The target was a bacterial DUF6876 domain-containing protein: MIDKIKLQAELKHFTGSEQIFYNPLFPKFRYTEGIKFLAQETHCYWLLDFIFINQHCEEIRNTPFQVWKLKVAQDHTATLSVEDGNCNEVKLFKIDYTDFPLEQFDLWFIEGTLILPSEY

The starting binder was a nanobody, numbered sequentially along its chain: ELQLVESGGGLVQAGGSLTVSCAASGDIFSILLMGWSRQAPGKERELVAEIISSGATSYADTVKGRFTISRDNAKNTLYLQMNSLKPEDTAMYYCAAFYESSSGEGYYHWGQGTQVTVSG

Here is the predicted structure of the unmutated complex.
């Protein structure tokens, strides 16, 4: 059982990262301590890998500052969009199920590294 | 429209082995990532194993060395060979895929699941 208020408060403590991690499936890409904490607490490693696999798409790969926005509906369907740093939507994806605990959540992908916005 | 149908679940004694499979069918251009997740009663879905189109694989620490993911591209079928099963492996096992349609639209889609129950 995930306490949403506690999770959000704990995420705010990640304001930088001393360690950098990677998934061997995606050896070019990295993620921070804050992203690792999120993935462990919410079981969202699938989301990290979703973001990494989509770097194959030229439109996405050629966007150096990516804002990934997850929006979760009450029926557990979700959309995931990627925007550039000027709020222009680059692409939108449909997810038929997620148990991610927050209704809206942003992740930033900057030059191959996935971070929490608070870690910028 | 992609359909993912899992099969092969059942009751097995601790220490035993079982293979679950996931058949993909429908109107798909390419499947870039497939994986297995599991969900025990009252818990969130946990990513267990993934395979990408290059054939590279990744596993959760809790199953590494015991489980093997593989894919038959000719049949669009994903497998999970589970050895040395433990009662804590009891869960509904779900297949998921990220795929692109012929028009370039991306989807993340789940199957209906197959129950694995490990006794003893």
């Amino acid at each position: 059982m995930i306490d949403k208020i506690k999770l959000q408060a704990e995420l705010k403590h990640f304001t930088g990262s001393e360690q950098i991690f990677y998934n061997p499936l995606f050896p070019k890409f990295r993620y921070t301590e804050g992203i690792k904490f999120l993935a462990q607490e919410t079981h969202c490693y699938w989301l990290l890998d979703f973001i990494f696999i989509n770097q194959h798409c030229e439109e996405i790969r050629n966007t150096p500052f990516q804002v990934w926005k997850l929006k979760v509906a009450q029926d557990h369907t979700a959309t995931l969009s990627v925007e550039d740093g000027n709020c222009n939507e680059v692409k939108l994806f449909k997810i038929d199920y997620t148990d991610f605990p927050l209704e809206q959540f942003d992740l930033w992908f900057i030059e191959g590294t996935l971070i929490l916005p608070s870690e910028y | 429209e992609l359909q993912l149908v899992e099969s092969g679940g059942g009751l097995v004694q601790a220490g035993g082995s079982l293979t679950v499979s996931c058949a993909a069918s429908g109107d798909i251009f390419s499947i870039l990532l497939m994986g297995w997740s599991r969900q025990a009663p009252g818990k969130e879905r946990e990513l267990v194993a993934e395979i990408i189109s290059s054939g590279a694989t990744s596993y959760a620490d809790t199953v590494k060395g015991r489980f093997t993911i593989s894919r038959d591209n000719a049949k669009n079928t994903l497998y999970l060979q589970m050895n040395s099963l433990k009662p804590e492996d009891t869960a509904m096992y779900y297949c998921a895929a990220f795929y692109e349609s012929s028009s370039g639209e991306g989807y993340y889609h789940w199957g209906q699941g197959t129950q694995v129950t490990v006794s003893g």

Every structure and binding outcome here was predicted by computation, and none was measured.

## Step 1: L33F

We began with L33F, and predicted affinity fell. In the binder's CDR1, leucine had only grazed target F26, whereas phenylalanine rested against target I53. That added contact did not explain the loss.

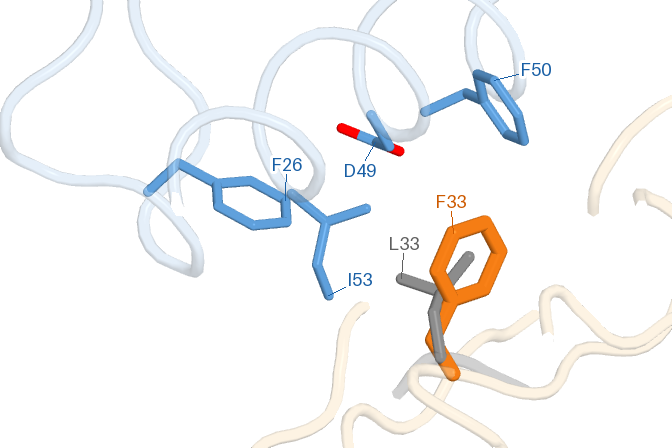
L33F, with the old side chain gray, the new one orange, and target F26, D49, F50 and I53 blue. Each close-up shows one of several predicted models, with close polar atoms joined by dashes; a bond that most other predictions lack is treated as absent in the text.

## Step 2: F98M+G106F

In the F98M+G106F variant, the modelled interaction was weakened. In CDR3, F98 had touched target F50, N54 and F93; methionine kept only F50. The new F106 met target K91 and F93 and formed a backbone hydrogen bond with K94. The losses may have outweighed these gains, though neither mutation was isolated.

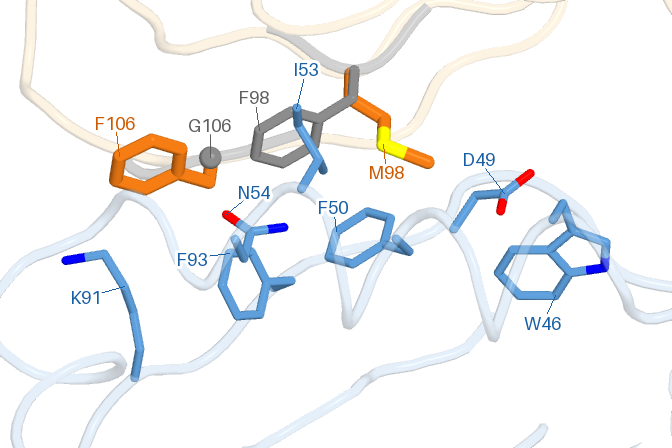
F98M+G106F beside target F50, N54, K91 and F93.

## Step 3: G106K

When G106K entered the current lead, still the starting design, predicted binding weakened. Glycine had lain near target F93 and K94, while lysine merely brushed N54, H56, C57 and F93. It apparently added bulk and charge without finding a partner.

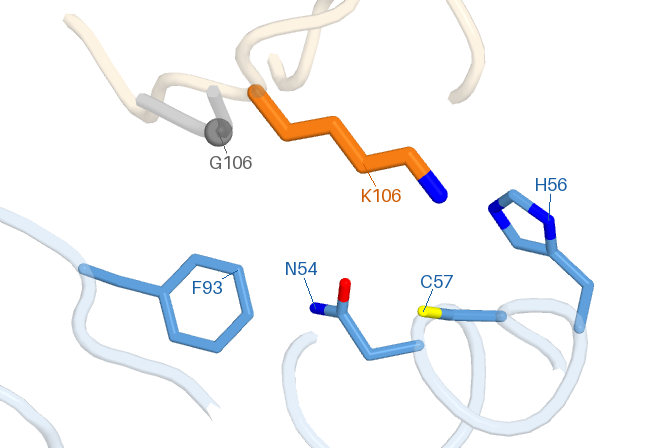
G106K with target N54, H56, C57 and F93.

## Step 4: L32I+S58R

The binder next took L32I+S58R, and computed affinity fell sharply. Previously, L32 in CDR1 had skimmed target I53, and S58 in CDR2 had rested on target L25. The variant could not be placed reliably, leaving no contacts to interpret.

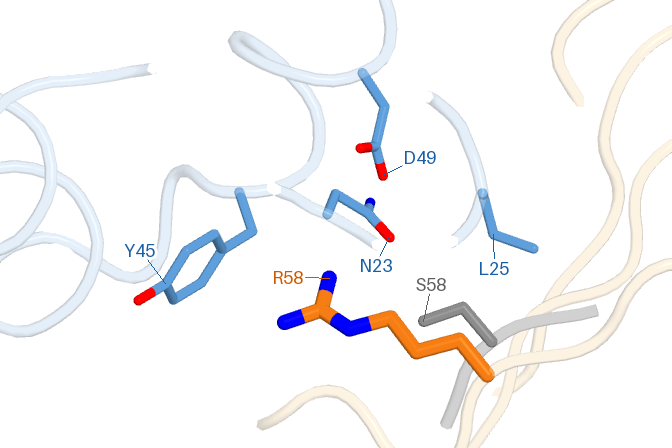
S58R with target N23, L25, Y45 and D49.

## Step 5: E50N

In the E50N variant, the predicted interaction was weaker. Binder E50, in CDR2, had sat against target D49, putting two negative charges together. Neutral asparagine instead touched target L25 and hydrogen-bonded to its backbone, but the binder's pose changed too. Removing an apparent repulsion thus brought no net benefit.

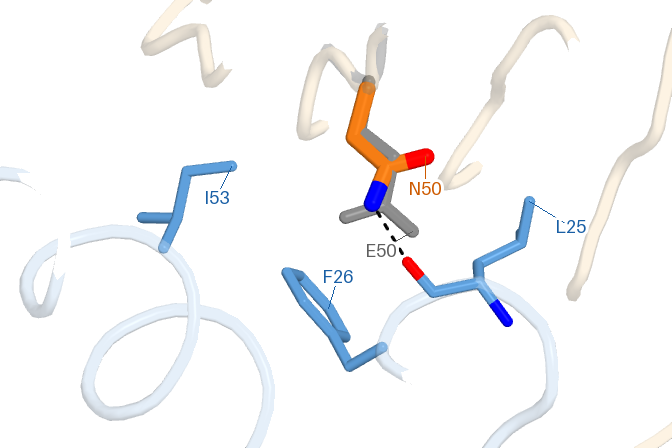
E50N near target L25, F26 and I53, with the old binder laid onto the new pose.

## Step 6: A56R+E100D

When A56R+E100D was introduced, predicted binding improved, and this became the current lead. In CDR2, alanine had hardly reached target L25, but the longer arginine hydrogen-bonded to its backbone. In CDR3, either acid at position 100 only grazed target K91. The new bond offered a plausible explanation, although the mutations were not separated.

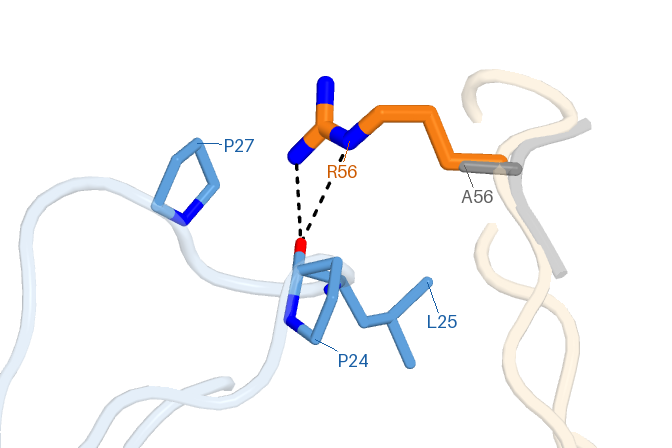
A56R beside target P24, L25 and P27.

## Step 7: Y107M+Y108P

CDR3 was modified through Y107M+Y108P, and expected affinity dropped steeply. Binder Y107 had leaned on target K94, while Y108 had nestled against target W46, F50 and I95 and made backbone hydrogen bonds with K94 and D96. No dependable complex emerged. Proline lacks an amide hydrogen, so it may have broken that backbone pairing.

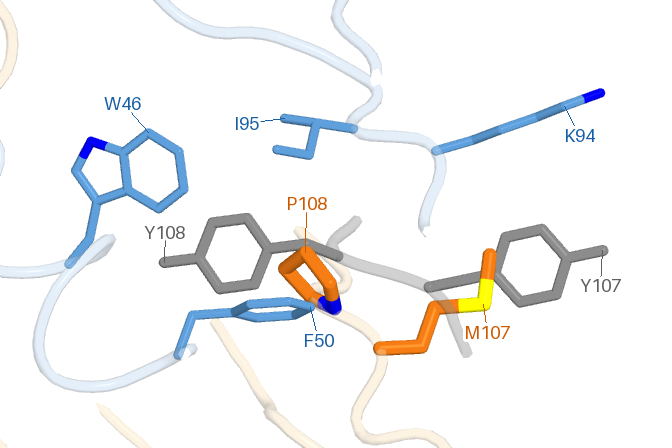
Y107M+Y108P with target W46, F50, K94 and I95.

## Step 8: L32D+L33W+G106E

In the L32D+L33W+G106E variant, the modelled interaction was greatly weakened. Binder D32 kept target I53 but lost H56, and W33 gave up target I53 for a glancing contact with D49. Binder E106 gained a salt bridge to target K91 and packing against F93, and binder E50 hydrogen-bonded to target N23.

However, target K94 lost both its contact with binder Y107 and its backbone bond to Y108. The new polar contacts probably could not repay a loosened CDR3.

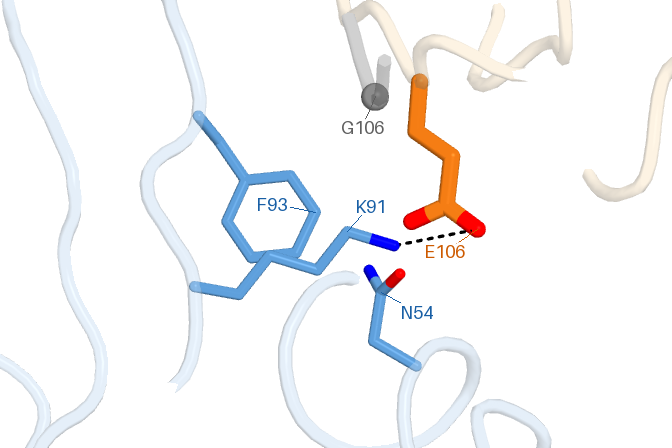
G106E beside target N54, K91 and F93.

## Step 9: E50D+R56H

When E50D+R56H went into the current lead, predicted binding became far weaker, with no trustworthy pose. Binder E50 had touched target L25 and D49, and R56 had bonded to the L25 backbone. Both replacements were shorter, so lost reach was one possible cause.

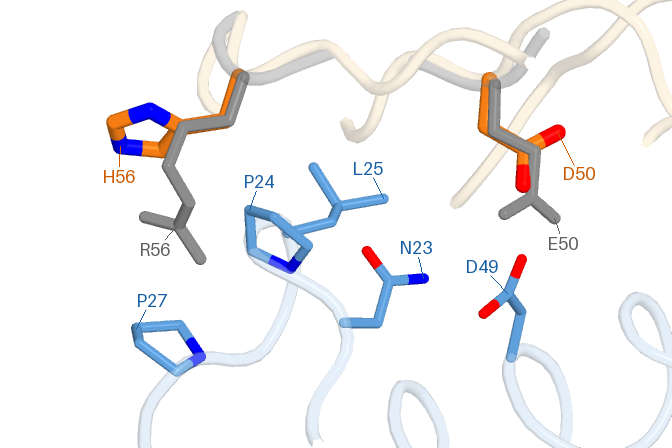
E50D+R56H with target N23, P24, L25, P27 and D49.

## Step 10: S58R

The binder then took S58R alone, and computed affinity fell. Serine had contacted target L25; arginine added N23, Y45 and a salt bridge to D49. Yet binder Y107 lost target K94, and Y108 lost its backbone bonds to target K94 and D96. A local gain in CDR2 seemed to come at CDR3's expense.

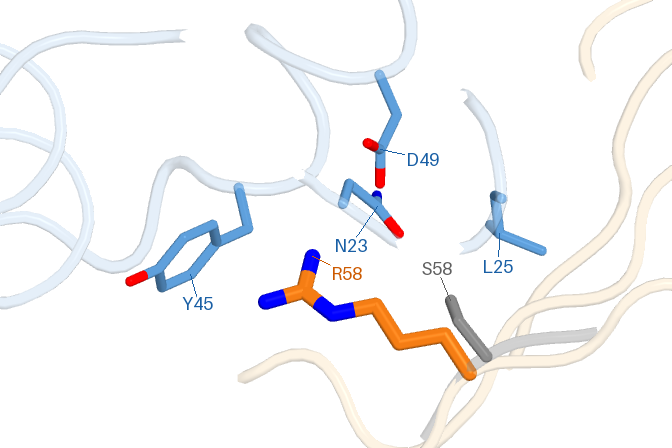
S58R among target N23, L25, Y45 and D49.

## Step 11: L33F+F98P

In the L33F+F98P variant, the predicted interaction was much weaker, and the binder's placement was uncertain. Binder L33 had lain against target I53, and F98 against target F50, I53, N54 and F93. Proline removed a broad ring and constrained the backbone, perhaps compounding the earlier cost of L33F.

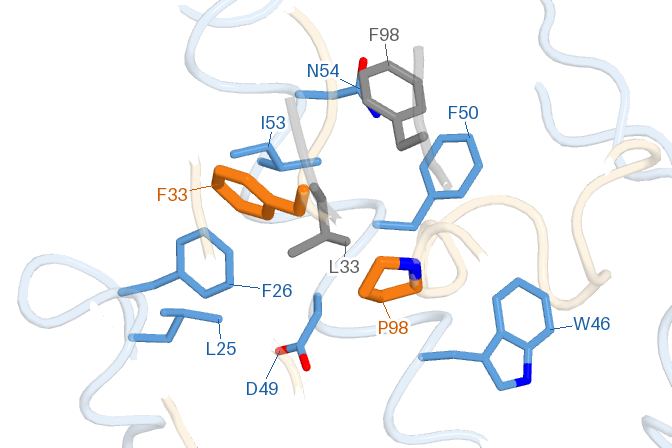
L33F+F98P laid onto the earlier design's pose, near target F26, F50, I53 and N54.

## Step 12: R56Q+D100F+Y108L

When R56Q+D100F+Y108L was introduced, modelled binding improved, and all three mutations were carried forward. Binder Q56 lost the hydrogen bond to target L25, and I52 lost contact with target F26. However, F100 settled against target K91 and F93, where aspartate had only brushed K91.

Binder L108 retained tyrosine's contacts with target W46, F50 and I95 and both backbone bonds, so this hydrophobic patch apparently needed no aromatic partner. No single mutation could be credited.

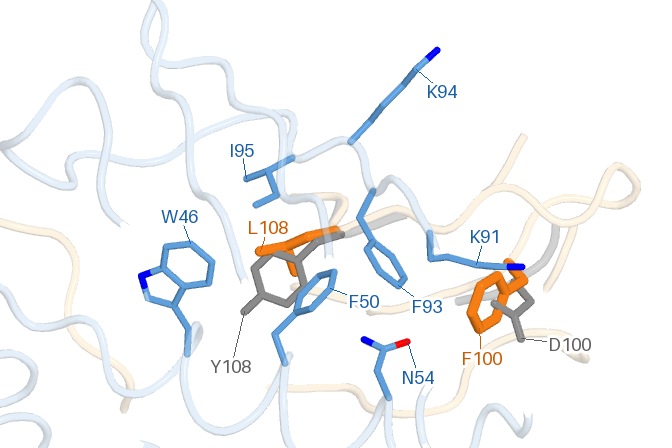
D100F+Y108L with target W46, F50, K91, F93 and I95.

## Step 13: F98V+L108F

The binder was modified through F98V+L108F, and predicted affinity held about steady, leaving the current lead in place. The smaller V98 kept target F50 but lost I53, N54 and F93, while F108 reproduced leucine's contacts. Both positions touched target F50, so added bulk at one might have offset its loss at the other.

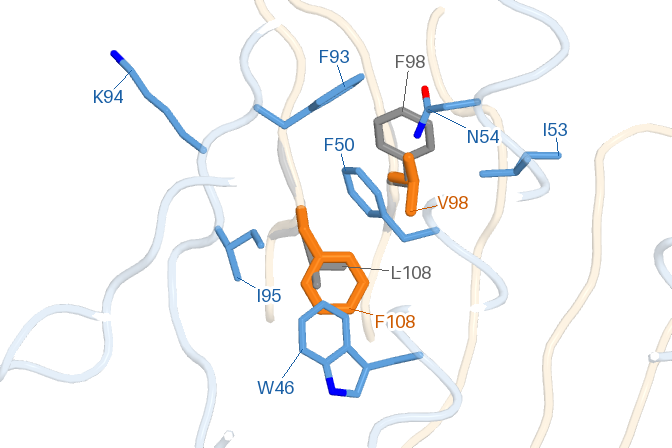
F98V+L108F beside target W46, F50, I53, F93 and I95.

## Step 14: F98L+G106R

In the F98L+G106R variant, the computed interaction was severely weakened, and no reliable arrangement was found. Binder F98 had covered the patch around target F50, and G106 had shared a backbone bond with target K94. Arginine may have fitted poorly in glycine's place, although F98L could also have contributed.

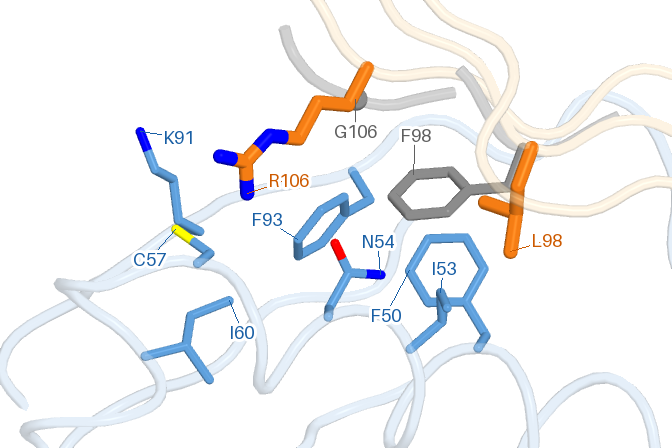
F98L+G106R with target F50, I53, N54, K91 and F93.

## Step 15: S58P

When S58P entered the current lead, predicted binding deteriorated sharply. Serine had rested against target L25, but the proline variant had no credible pose. Its rigid ring and missing amide hydrogen may have distorted this end of CDR2.

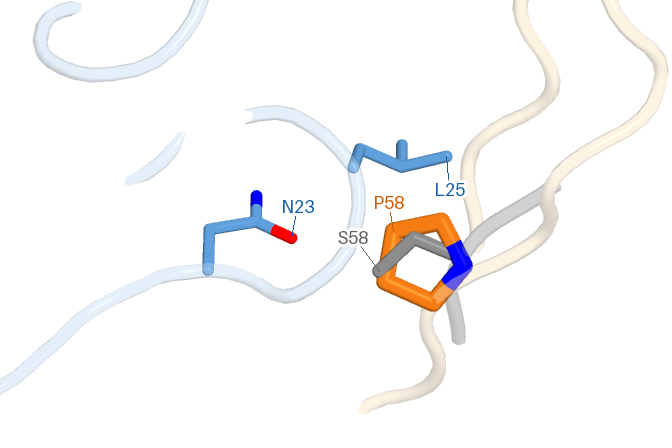
S58P beside target N23 and L25.

## Step 16: L32Y+Q56I+S58L

With L32Y+Q56I+S58L, expected affinity stayed about level, and the mutations were not kept. Binder Y32 engaged target F26 and I53, I56 engaged target L25, and L58 reached target P24 as well as L25, all fuller contacts than before. Binder L33, F98 and F100 also gained neighbours.

Meanwhile, binder E50 lost target D49, F100 lost target F93, and G106 lost its backbone bond to target K94. The gains and losses seemed to cancel.

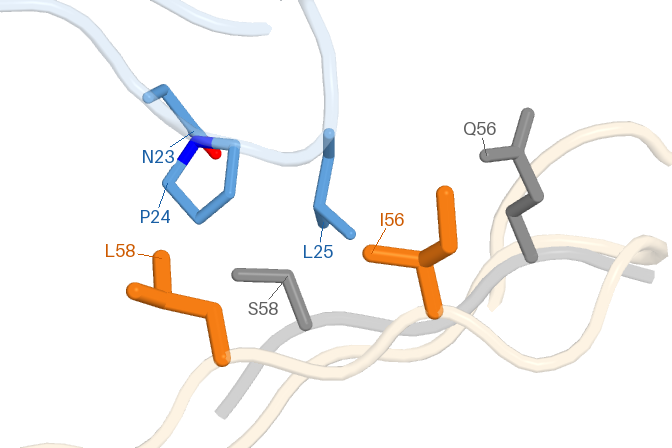
Q56I+S58L with target N23, P24 and L25.

## Step 17: F100D

In the F100D variant, the predicted interaction was strengthened, making it the current lead. Phenylalanine had lain against target K91 and F93; aspartate formed a salt bridge with K91, and binder F98 gained contact with target D49. Charge pairing apparently served better here than hydrophobic contact. Aspartate had only grazed K91 in step 6, so its role seemed to depend on the surrounding sequence.

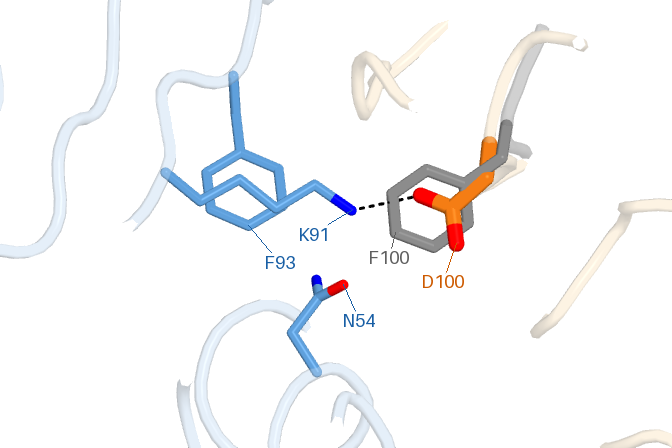
F100D beside target N54, K91 and F93.

The design from step 17 was the best overall. It carried A56Q+E100D+Y108L and was predicted to bind far better than the starting nanobody, with a confidently modelled interface.

Its sequence was: ELQLVESGGGLVQAGGSLTVSCAASGDIFSILLMGWSRQAPGKERELVAEIISSGQTSYADTVKGRFTISRDNAKNTLYLQMNSLKPEDTAMYYCAAFYDSSSGEGYLHWGQGTQVTVSG

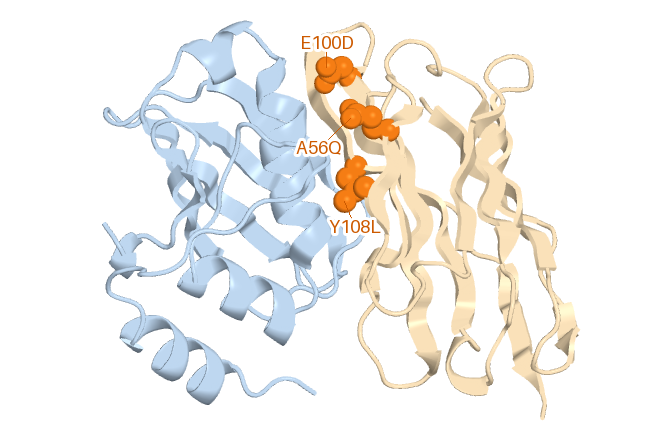
The final complex, with the target pale blue, the binder pale orange and the side chains changed by A56Q+E100D+Y108L as orange spheres.

So what did this target want from a binder? The predictions favored a CDR3 whose backbone paired with target K94 and D96, through binder positions 106 and 108. They favored a hydrophobic side chain at 108, such as leucine, against target W46, F50 and I95, and aspartate at 100 facing target K91. Binder F98 covered target F50 and I53, though valine was tolerated alongside F108. Around this core, binder E44, R45, L47, H109 and W110 supplied contacts that were never tested by mutation.

Near target L25, the predictions favored keeping binder E50 and S58, and extra hydrophobic bulk there brought no net gain in the one combination tried. They disfavored L33F, E50N, G106K, and arginine or proline at 58. Every variant that replaced G106 or introduced a proline fared worse, although most carried other mutations too. Above all, they disfavored new contacts, even salt bridges, that came with the loss of backbone pairing at binder position 108.